# Fitting a helical minibinder to Clostridium FliT

The site on the Clostridium flagellar protein FliT posed a problem of mixed chemistry. Its helices presented aliphatic and aromatic side chains, which favor burial, close beside acids and lysines, which need water or a polar partner. A binder had to cover the first kind without stranding the second.

Target sequence: MLYEFLKEYRDLNMNIINALNDDNIDLVEELLNKKDKLIKKIETIEYSKQEFKKIVLDLKLNESEKMLNQLSMVKKQEYRKEINSINKGKNANRIYGNTRKNIFLEKFI

Starting binder: SLEELKARLEAEKELAKKLAEEEDVSPSAAARLALIEAFTIPLLELQIVVREYLEQKRAAKKEEKKGGGKKKKPKN

This is the structural model for those sequences.
């Protein structure tokens, strides 16, 4: 039933928002996979555009989607910056470690 | 996989564009378009961001643990 699936969709959005705020990114990915499966179930149901929009309004899905989208944009920027910091530190450590690894391998030749 | 998610996103965007140009063709096409635009595309965009982050963070964390194997014994 479309109403029950869209209600579950709303609940998933709130759970994803909470997981993003907790920086539990593994949980976020798991919840997004559940959301994808739910959307695929909704695709198998016959409904009108008008019925879909009515339920979206009744459940205030636009509000939860807007909240999720705004948080996702903030988190995307944070994640990209964090990865760049890790890569800069990793590159420095990797250069040092590679030098030691090469000396060790030459010994075994 | 990240590449599969990106391919799905582009395919869904193309489908949404096609359905929007033929909006009056059928009620089922209009309903499909509403679902794709409201839910599917935003979902895929976030999945891609999260997968990119997790893959890079997992790779960095795994390298840090191996680099942690270079934990130097304190000289006594």
């Amino acid at each position: 039933m479309l109403y029950e699936f869209l209600k579950e969709y709303r609940d998933l959005n709130m759970n994803i928002i909470n997981a993003l705020n907790d920086d539990n990114i593994d949980l976020v990915e798991e919840l997004l996979n559940k959301k994808d499966k739910l959307i695929k179930k909704i695709e198998t149901i016959e409904y009108s555009k008008q019925e879909f929009k009515k339920i979206v309004l009744d459940l205030k899905l636009n509000e939860s989607e807007k909240m999720l989208n705004q948080l996702s944009m903030v988190k995307k920027q944070e994640y990209r910056k964090e990865i760049n910091s890790i890569n800069k530190g990793k590159n420095a450590n990797r250069i040092y470690g590679n030098t030691r690894k090469n000396i060790f391998l030459e010994k075994f030749i | 996989s990240l590449e599969e998610l990106k391919a799905r996103l582009e395919a869904e965007k193309e489908l949404a564009k096609k359905l929007a140009e033929e909006e009056d063709v059928s009620p089922s096409a209009a309903a499909r378009l509403a679902l794709i635009e409201a839910f599917t595309i935003p979902l895929l965009e976030l999945q891609i961001v999260v997968r990119e982050y997790l893959e890079q963070k997992r790779a960095a964390k795994k390298e840090e643990k191996k680099g942690g194997g270079k934990k130097k014994k304190p000289k006594n």

The 76-residue binder lay along this surface mainly through its second helix, where the edits fell unless noted. Each variant was built on, and compared with, the best design so far, called the reference. All structures and outcomes came from computer prediction, not from an assay.

## p.Ala60Val

The binder's Ala60 only grazed the target's Ile86 and Lys90. With valine there, computed binding held level. Val60 packed against FliT's Ile83 and Ile86, but this patch may have been too peripheral to matter.

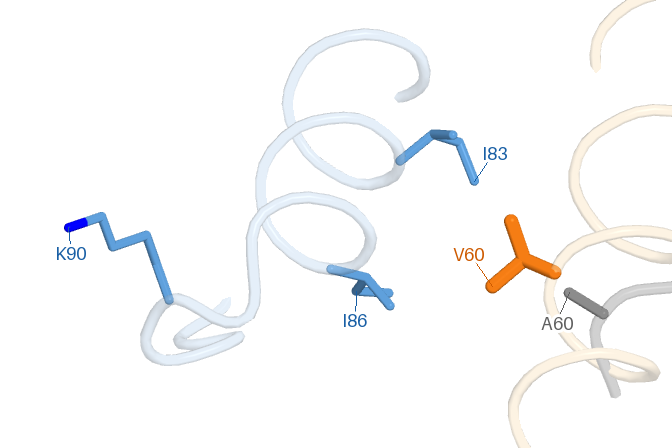
The p.Ala60Val edit near target Ile83, Ile86 and Lys90, with the old side chain gray, the new one orange and target residues blue. In every panel, a dashed line is a polar contact in that particular model; some don't hold up in repeat predictions, and the text doesn't count them.

## p.Leu54Arg

Leu54 of the binder rested on the target's Ile25 and Glu29. Arginine brought no predicted gain or loss. It kept both contacts and formed salt bridges with FliT's Asp26 and Glu29, perhaps earning only enough to repay the cost of taking these charges from water.

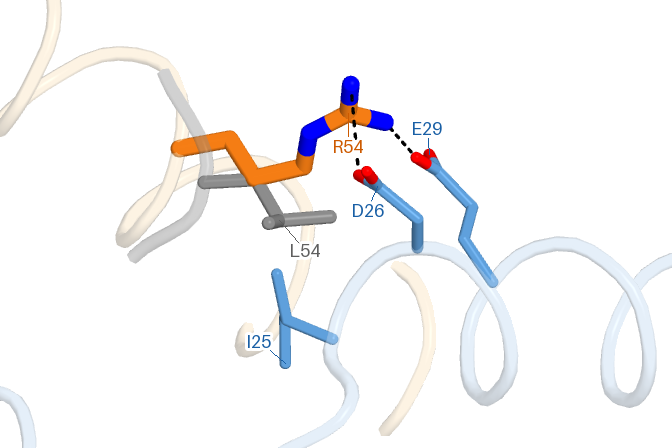
The p.Leu54Arg edit with target Ile25, Asp26 and Glu29.

## p.Gln47Trp

The binder's Gln47 touched the target's Leu32 and hydrogen-bonded to its Asn33. Tryptophan was expected neither to help nor to hurt. Its ring spread over FliT's Glu29, Leu32, Asn33 and Asp36, and the hydrogen bond moved to Glu29. That largely polar surface probably offered little hydrophobic reward.

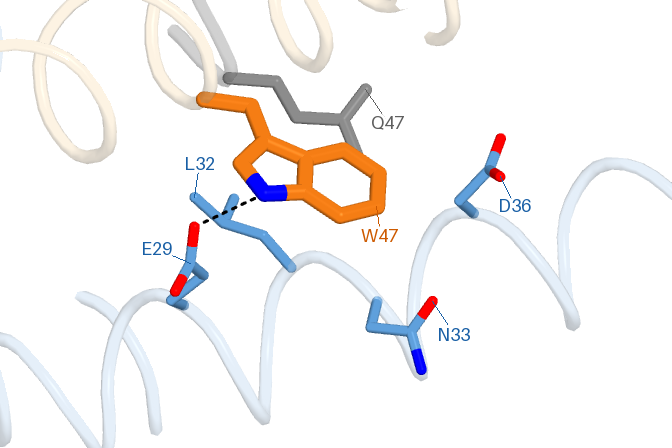
The p.Gln47Trp edit with target Glu29, Leu32, Asn33 and Asp36.

## p.Phe39Leu/p.Gln47Met

Binder Phe39 sat among the target's Leu6, Tyr9, Ile39 and Phe52, while binder Gln47 met Leu32 and Asn33. When both were replaced, computed binding went down. The pose shifted: Leu39 lay against FliT's Tyr9, Lys35 and Leu68, and Met47 against Val28 and Glu29, without glutamine's hydrogen bond. The binder's Ala34 also left target Phe52. Poorer seating may explain the loss, but neither edit could be blamed individually.

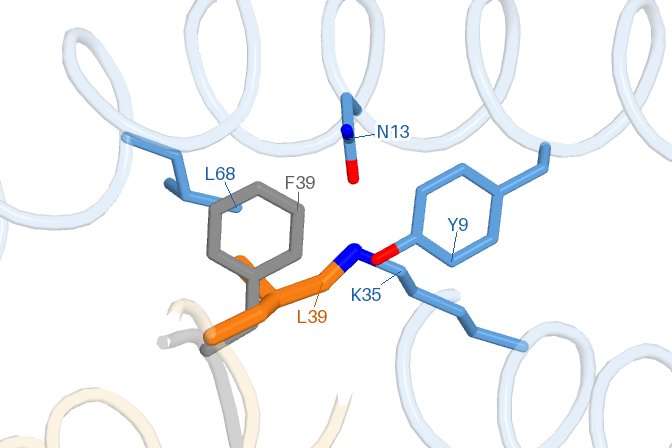
The p.Phe39Leu edit with target Tyr9, Asn13, Lys35 and Leu68, the old binder laid onto the new pose.

## p.Ala34Glu

Ala34 of the binder lay on the target's Phe52. By the model, the glutamate variant was about as likely to bind as the reference. Glu34 packed on FliT's Phe52 and Lys53 and paired with Lys49, an ion pair probably too exposed to add much.

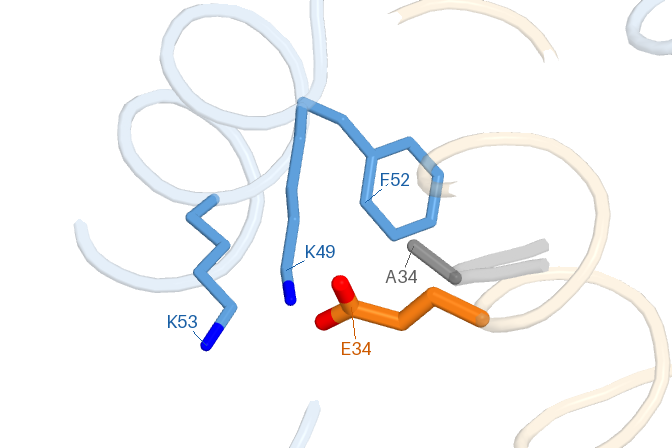
The p.Ala34Glu edit with target Lys49, Phe52 and Lys53.

## p.Glu23Lys/p.Ala30Ser

The binder's Glu23, in a loop, had no lasting contact with FliT, and its Ala30 leaned on target Lys49. Computed binding stayed much the same. Lys23 also remained free, Ser30 barely reached Lys49, and some packing farther along the helix loosened. Neither position seemed to bear much load.

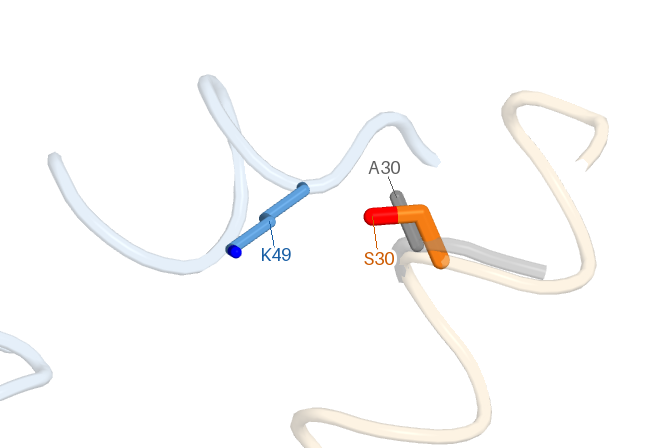
The p.Ala30Ser edit with target Lys49.

## p.Leu43Met

Binder Leu43 nestled among the target's Leu32, Lys35, Asp36 and Ile39. Methionine left predicted binding essentially unchanged. It let go of Leu32 but kept the others, suggesting that a flexible nonpolar chain of similar size could serve here.

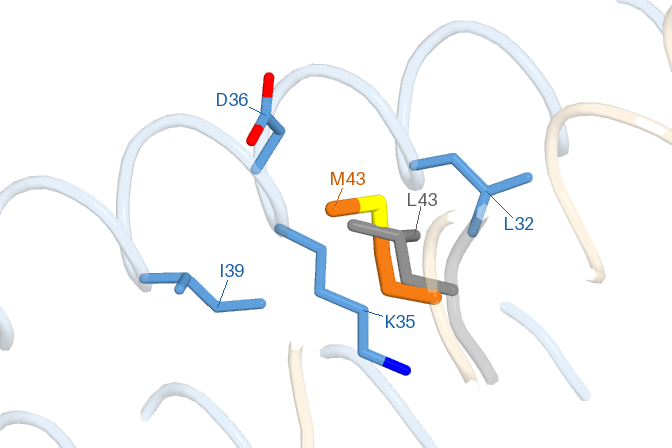
The p.Leu43Met edit with target Leu32, Lys35, Asp36 and Ile39.

## p.Phe39Leu

This time the binder's Phe39, surrounded by target Leu6, Tyr9, Ile39 and Phe52, was changed alone. Computed binding went up, and the variant became the reference. Leu39 kept all those partners but Leu6, and backbone hydrogen bonds appeared from binder Leu39 to target Tyr9 and from binder Ala31 to target Tyr47. The smaller side chain may have let the helix settle more comfortably. The earlier loss therefore seemed to stem from Met47 or from the combination.

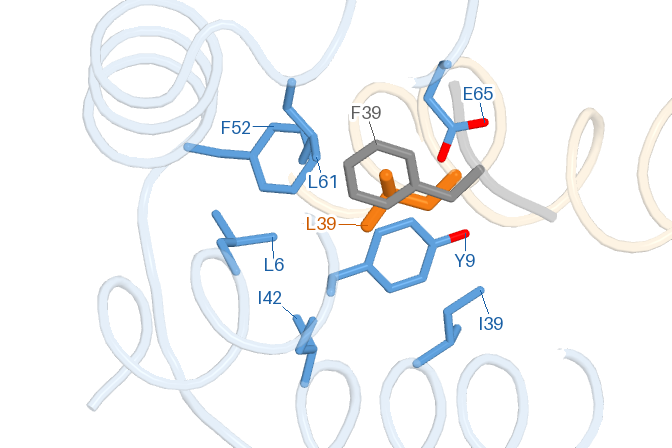
The p.Phe39Leu edit with target Leu6, Tyr9, Ile39, Ile42, Phe52, Leu61 and Glu65.

## p.Leu43Glu/p.Val49Ala

The binder's Leu43 covered the target's Leu32, Lys35, Asp36 and Ile39, and its Val49 touched target Lys76. Replacing them produced a large predicted loss. The new glutamate sat close to FliT's Asp36, Ala49 scarcely reached Lys76, and the backbone bond to target Tyr9 disappeared. Burying one acid beside another was a plausible cause, though the trimmed valine may have contributed.

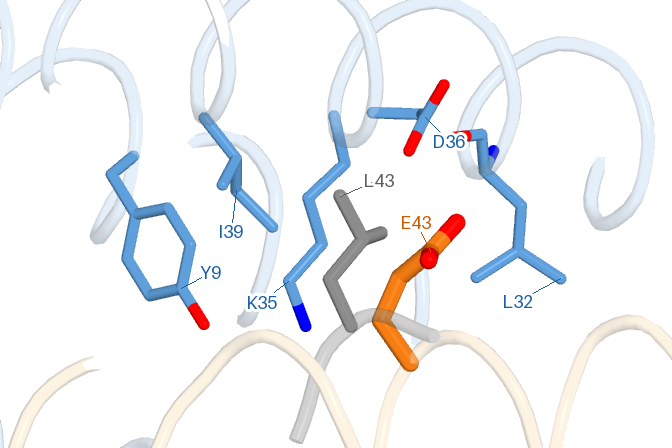
The p.Leu43Glu edit with target Tyr9, Leu32, Lys35, Asp36 and Ile39.

## p.Glu63Asp/p.Lys72Gln

Binder Glu63 brushed the target's Lys90, and binder Lys72, in the tail, had no stable partner. The pair made no appreciable difference to computed binding. Asp63 formed a salt bridge with Lys90, probably too solvent-exposed to count, and Gln72 stayed unengaged.

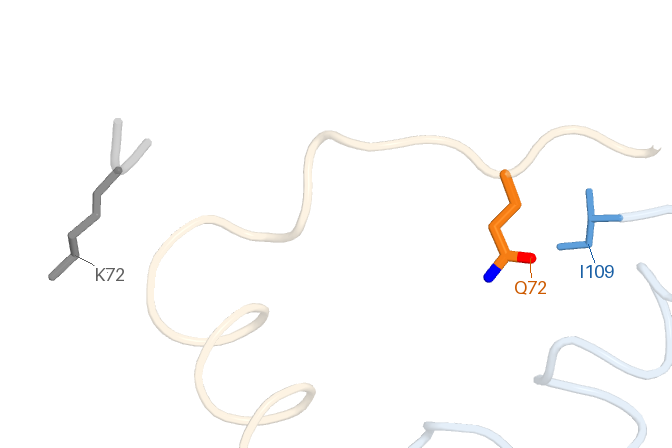
The p.Lys72Gln edit with target Ile109, the old binder laid onto the new pose.

## p.Leu35Phe/p.Leu54Ala

Leu35 of the binder fitted against the target's Ile39, Ile42, Glu43 and Phe52, and Leu54 against Ile25 and Glu29. Together the edits were expected to hurt. Phe35 lost FliT's Phe52, Ala54 hardly reached Ile25, and the binder moved, pulling its Ala30 and Ala31 off target Lys49 and Tyr47. Crowding at one position, lost packing at the other, or both could have been responsible.

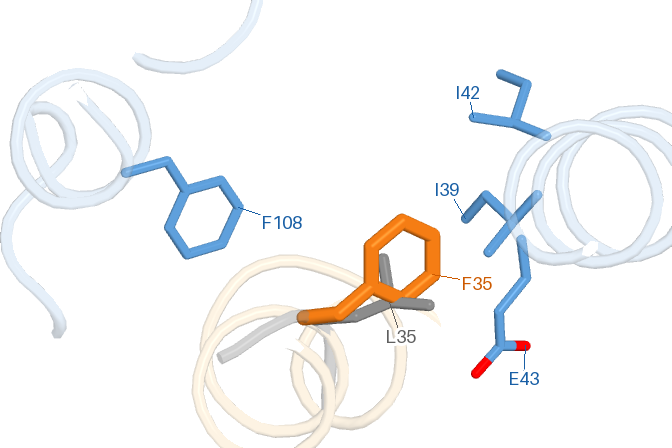
The p.Leu35Phe edit with target Ile39, Ile42, Glu43 and Phe108, the old binder laid onto the new pose.

## p.Ala31Phe

The binder's Ala31 lay against the target's loop residues Tyr47 and Ser48, its backbone hydrogen-bonded to Tyr47. Phenylalanine made binding less likely, by the model. The ring reached FliT's Tyr47 and Phe52, but the pose changed, the hydrogen bond vanished, and binder Ala30, Ala34 and Ala38 lost their contacts with Lys49 or Phe52. The ring apparently wedged apart closely fitting surfaces.

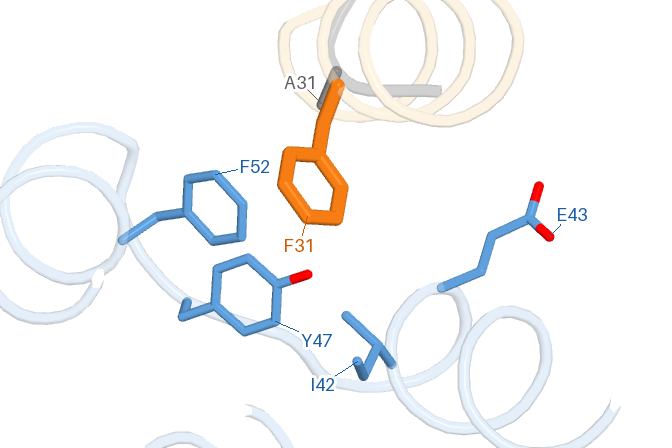
The p.Ala31Phe edit with target Ile42, Glu43, Tyr47 and Phe52, the old binder laid onto the new pose.

## p.Leu39Phe/p.Thr40Tyr

Binder Leu39 packed on the target's Tyr9, Ile39 and Phe52, with a backbone bond to Tyr9, while binder Thr40 skimmed target Ile39. With both made aromatic, computed binding fell sharply. Phe39 kept the packing without the bond, and Tyr40 lay on FliT's Ile39 and hydrogen-bonded to its Glu43. The binder shifted, loosening its Ala30 and Ala31. Undoing the leucine edit probably cost something, and a second ring may have added crowding.

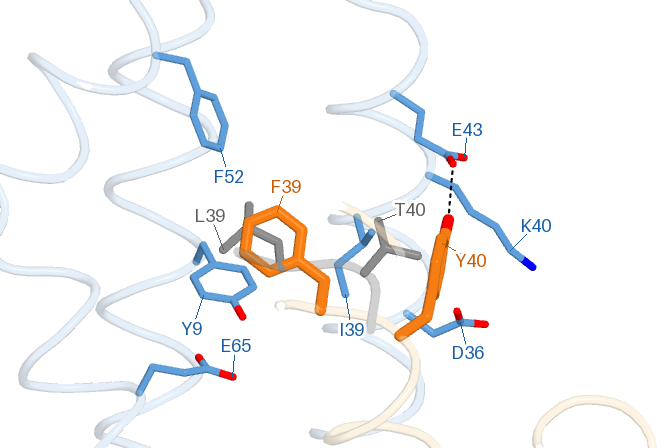
The p.Leu39Phe/p.Thr40Tyr edits with target Tyr9, Asp36, Ile39, Lys40, Glu43, Phe52 and Glu65.

## p.Ala31Tyr

The binder's Ala31, tucked against target Tyr47 and Ser48, was next changed to tyrosine. The result was a predicted loss. Tyr31 hydrogen-bonded to FliT's Tyr47 and touched Phe108, yet the binder was displaced and gave up contacts with target Ile42, Lys49 and Phe52. As with phenylalanine, bulk seemed to be the difficulty.

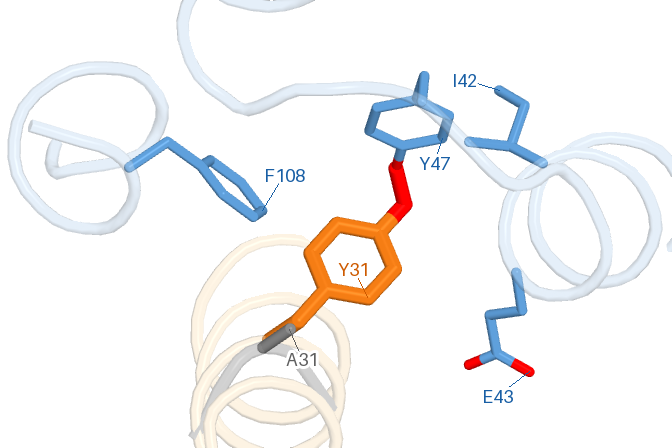
The p.Ala31Tyr edit with target Ile42, Glu43, Tyr47 and Phe108, the old binder laid onto the new pose.

## p.Thr40Ile/p.Leu54Lys

Binder Thr40 made only glancing contact with the target's Ile39, and binder Leu54 rested on Ile25 and Glu29. The pair brought a predicted gain and was carried forward in the new reference. Ile40 packed on FliT's Ile39, while Lys54 kept Ile25 and bridged to Asp26 and Glu29. Binder Arg32 gained a salt bridge with target Glu43, although Ala31 lost its backbone bond.

Swapping threonine's hydroxyl for hydrocarbon plausibly suited a nonpolar neighbor, and lysine matched the nearby acids. Arginine had made the same bridges without benefit, however, so charge alone was a doubtful explanation, and neither edit was tested separately.

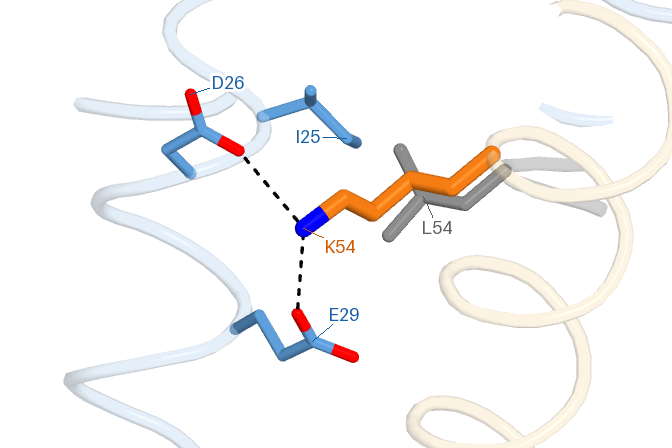
The p.Leu54Lys edit with target Ile25, Asp26 and Glu29.

## p.Gly69Thr

Gly69, in the binder's tail, had no consistent contact with FliT. Computed binding hardly moved with threonine. Thr69 found no partner either, which probably explained the indifference.

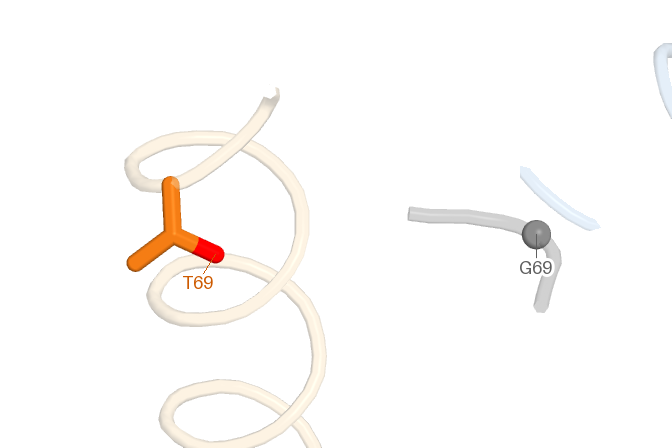
The p.Gly69Thr edit, the old binder laid onto the new pose, with no target residue near enough to draw.

## p.Leu39Asn/p.Val50Pro

The binder's Leu39 now touched target Tyr9, Phe52 and Leu61, keeping its backbone bond to Tyr9, and its Val50 touched Ile25, Glu29 and Leu32. By the model, this variant was far less likely to bind. No reliable placement emerged, so new contacts could not be read. Asparagine would bring a polar amide into a hydrophobic cluster, and proline tends to disrupt a helix; either might have sufficed.

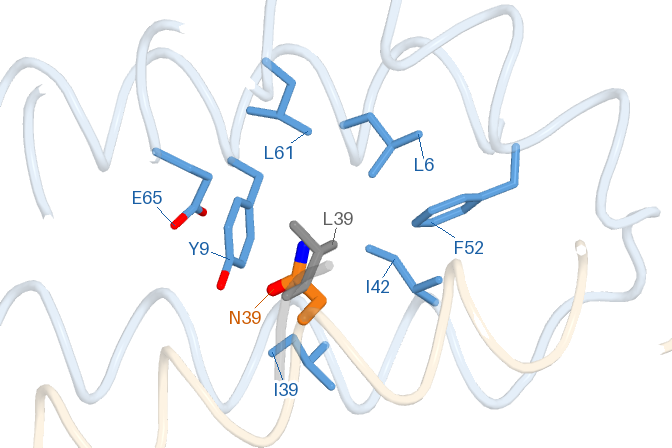
The p.Leu39Asn edit with target Leu6, Tyr9, Ile39, Ile42, Phe52, Leu61 and Glu65, the variant laid onto the earlier design's pose.

## p.Leu35Met/p.Leu46Ile

Binder Leu35 packed on the target's Ile42 and Phe52, and binder Leu46 on Leu32 and Leu68. Computed binding dropped steeply. Both replacements kept those partners and added others: FliT's Ile39 and Glu43 for Met35, and Asn69 for Ile46. Farther along, binder Tyr53 and Lys57 lost their polar bonds to target Glu82, and Ala60 left Ile86. Altered side-chain shapes may have nudged the helix, but the contacts did not explain so large a loss.

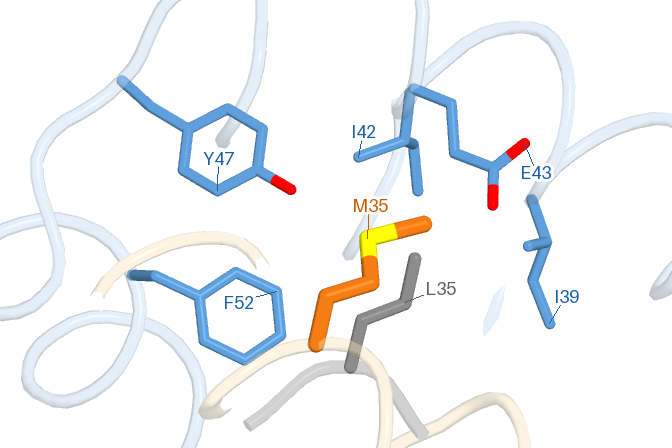
The p.Leu35Met edit with target Ile39, Ile42, Glu43, Tyr47 and Phe52.

## The resulting design

The best design carried p.Phe39Leu/p.Thr40Ile/p.Leu54Lys. It showed a large predicted gain over the start, with a confidently modelled interface.

Final binder: SLEELKARLEAEKELAKKLAEEEDVSPSAAARLALIEALIIPLLELQIVVREYKEQKRAAKKEEKKGGGKKKKPKN

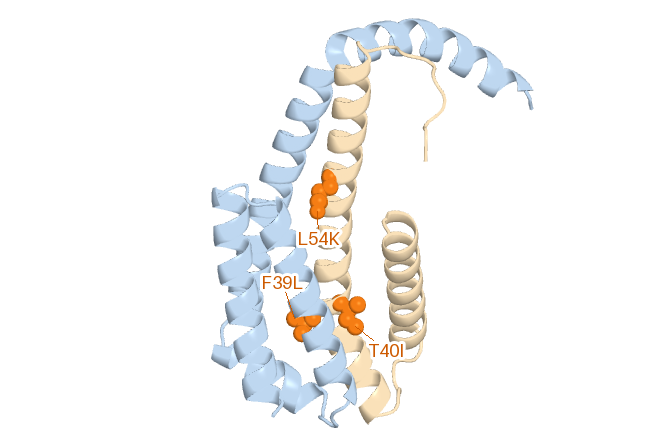
The whole final complex, with the target pale blue, the binder pale orange and the side chains that differ from the start as orange spheres.

## What FliT favored in a binder

The predictions favored an unbroken helix with a fitted, aliphatic center. Binder position 39 did best as leucine, facing the target's Tyr9, Phe52 and Leu61. Position 43 took leucine or methionine over FliT's Ile39, with binder Ile40 alongside in the best design. The binder's Leu35, Leu46 and Val50 completed the core against target Ile42, Phe52, Leu32 and Leu68; they were changed only in pairs, each time with a predicted loss. Beside FliT's Tyr47, position 31 favored a small residue such as alanine.

Around that core, the preferred design matched the target's acids: binder Arg8 with Asp36, Arg32 with Glu43, Arg51 with Glu29, Lys54 with Asp26 and Glu29, and Tyr53 and Lys57 with Glu82. Extra contacts at binder positions 34, 60 and 63, and edits to the loop and tail, left computed binding level.

The predictions argued most directly against aromatic rings at binder position 31. Paired edits also cast suspicion on rings at 35 and 40, an acid at 43, a polar residue at 39 and proline within the helix. Overall they favored side chains that preserved the seating of the whole helix over those that merely added local contacts.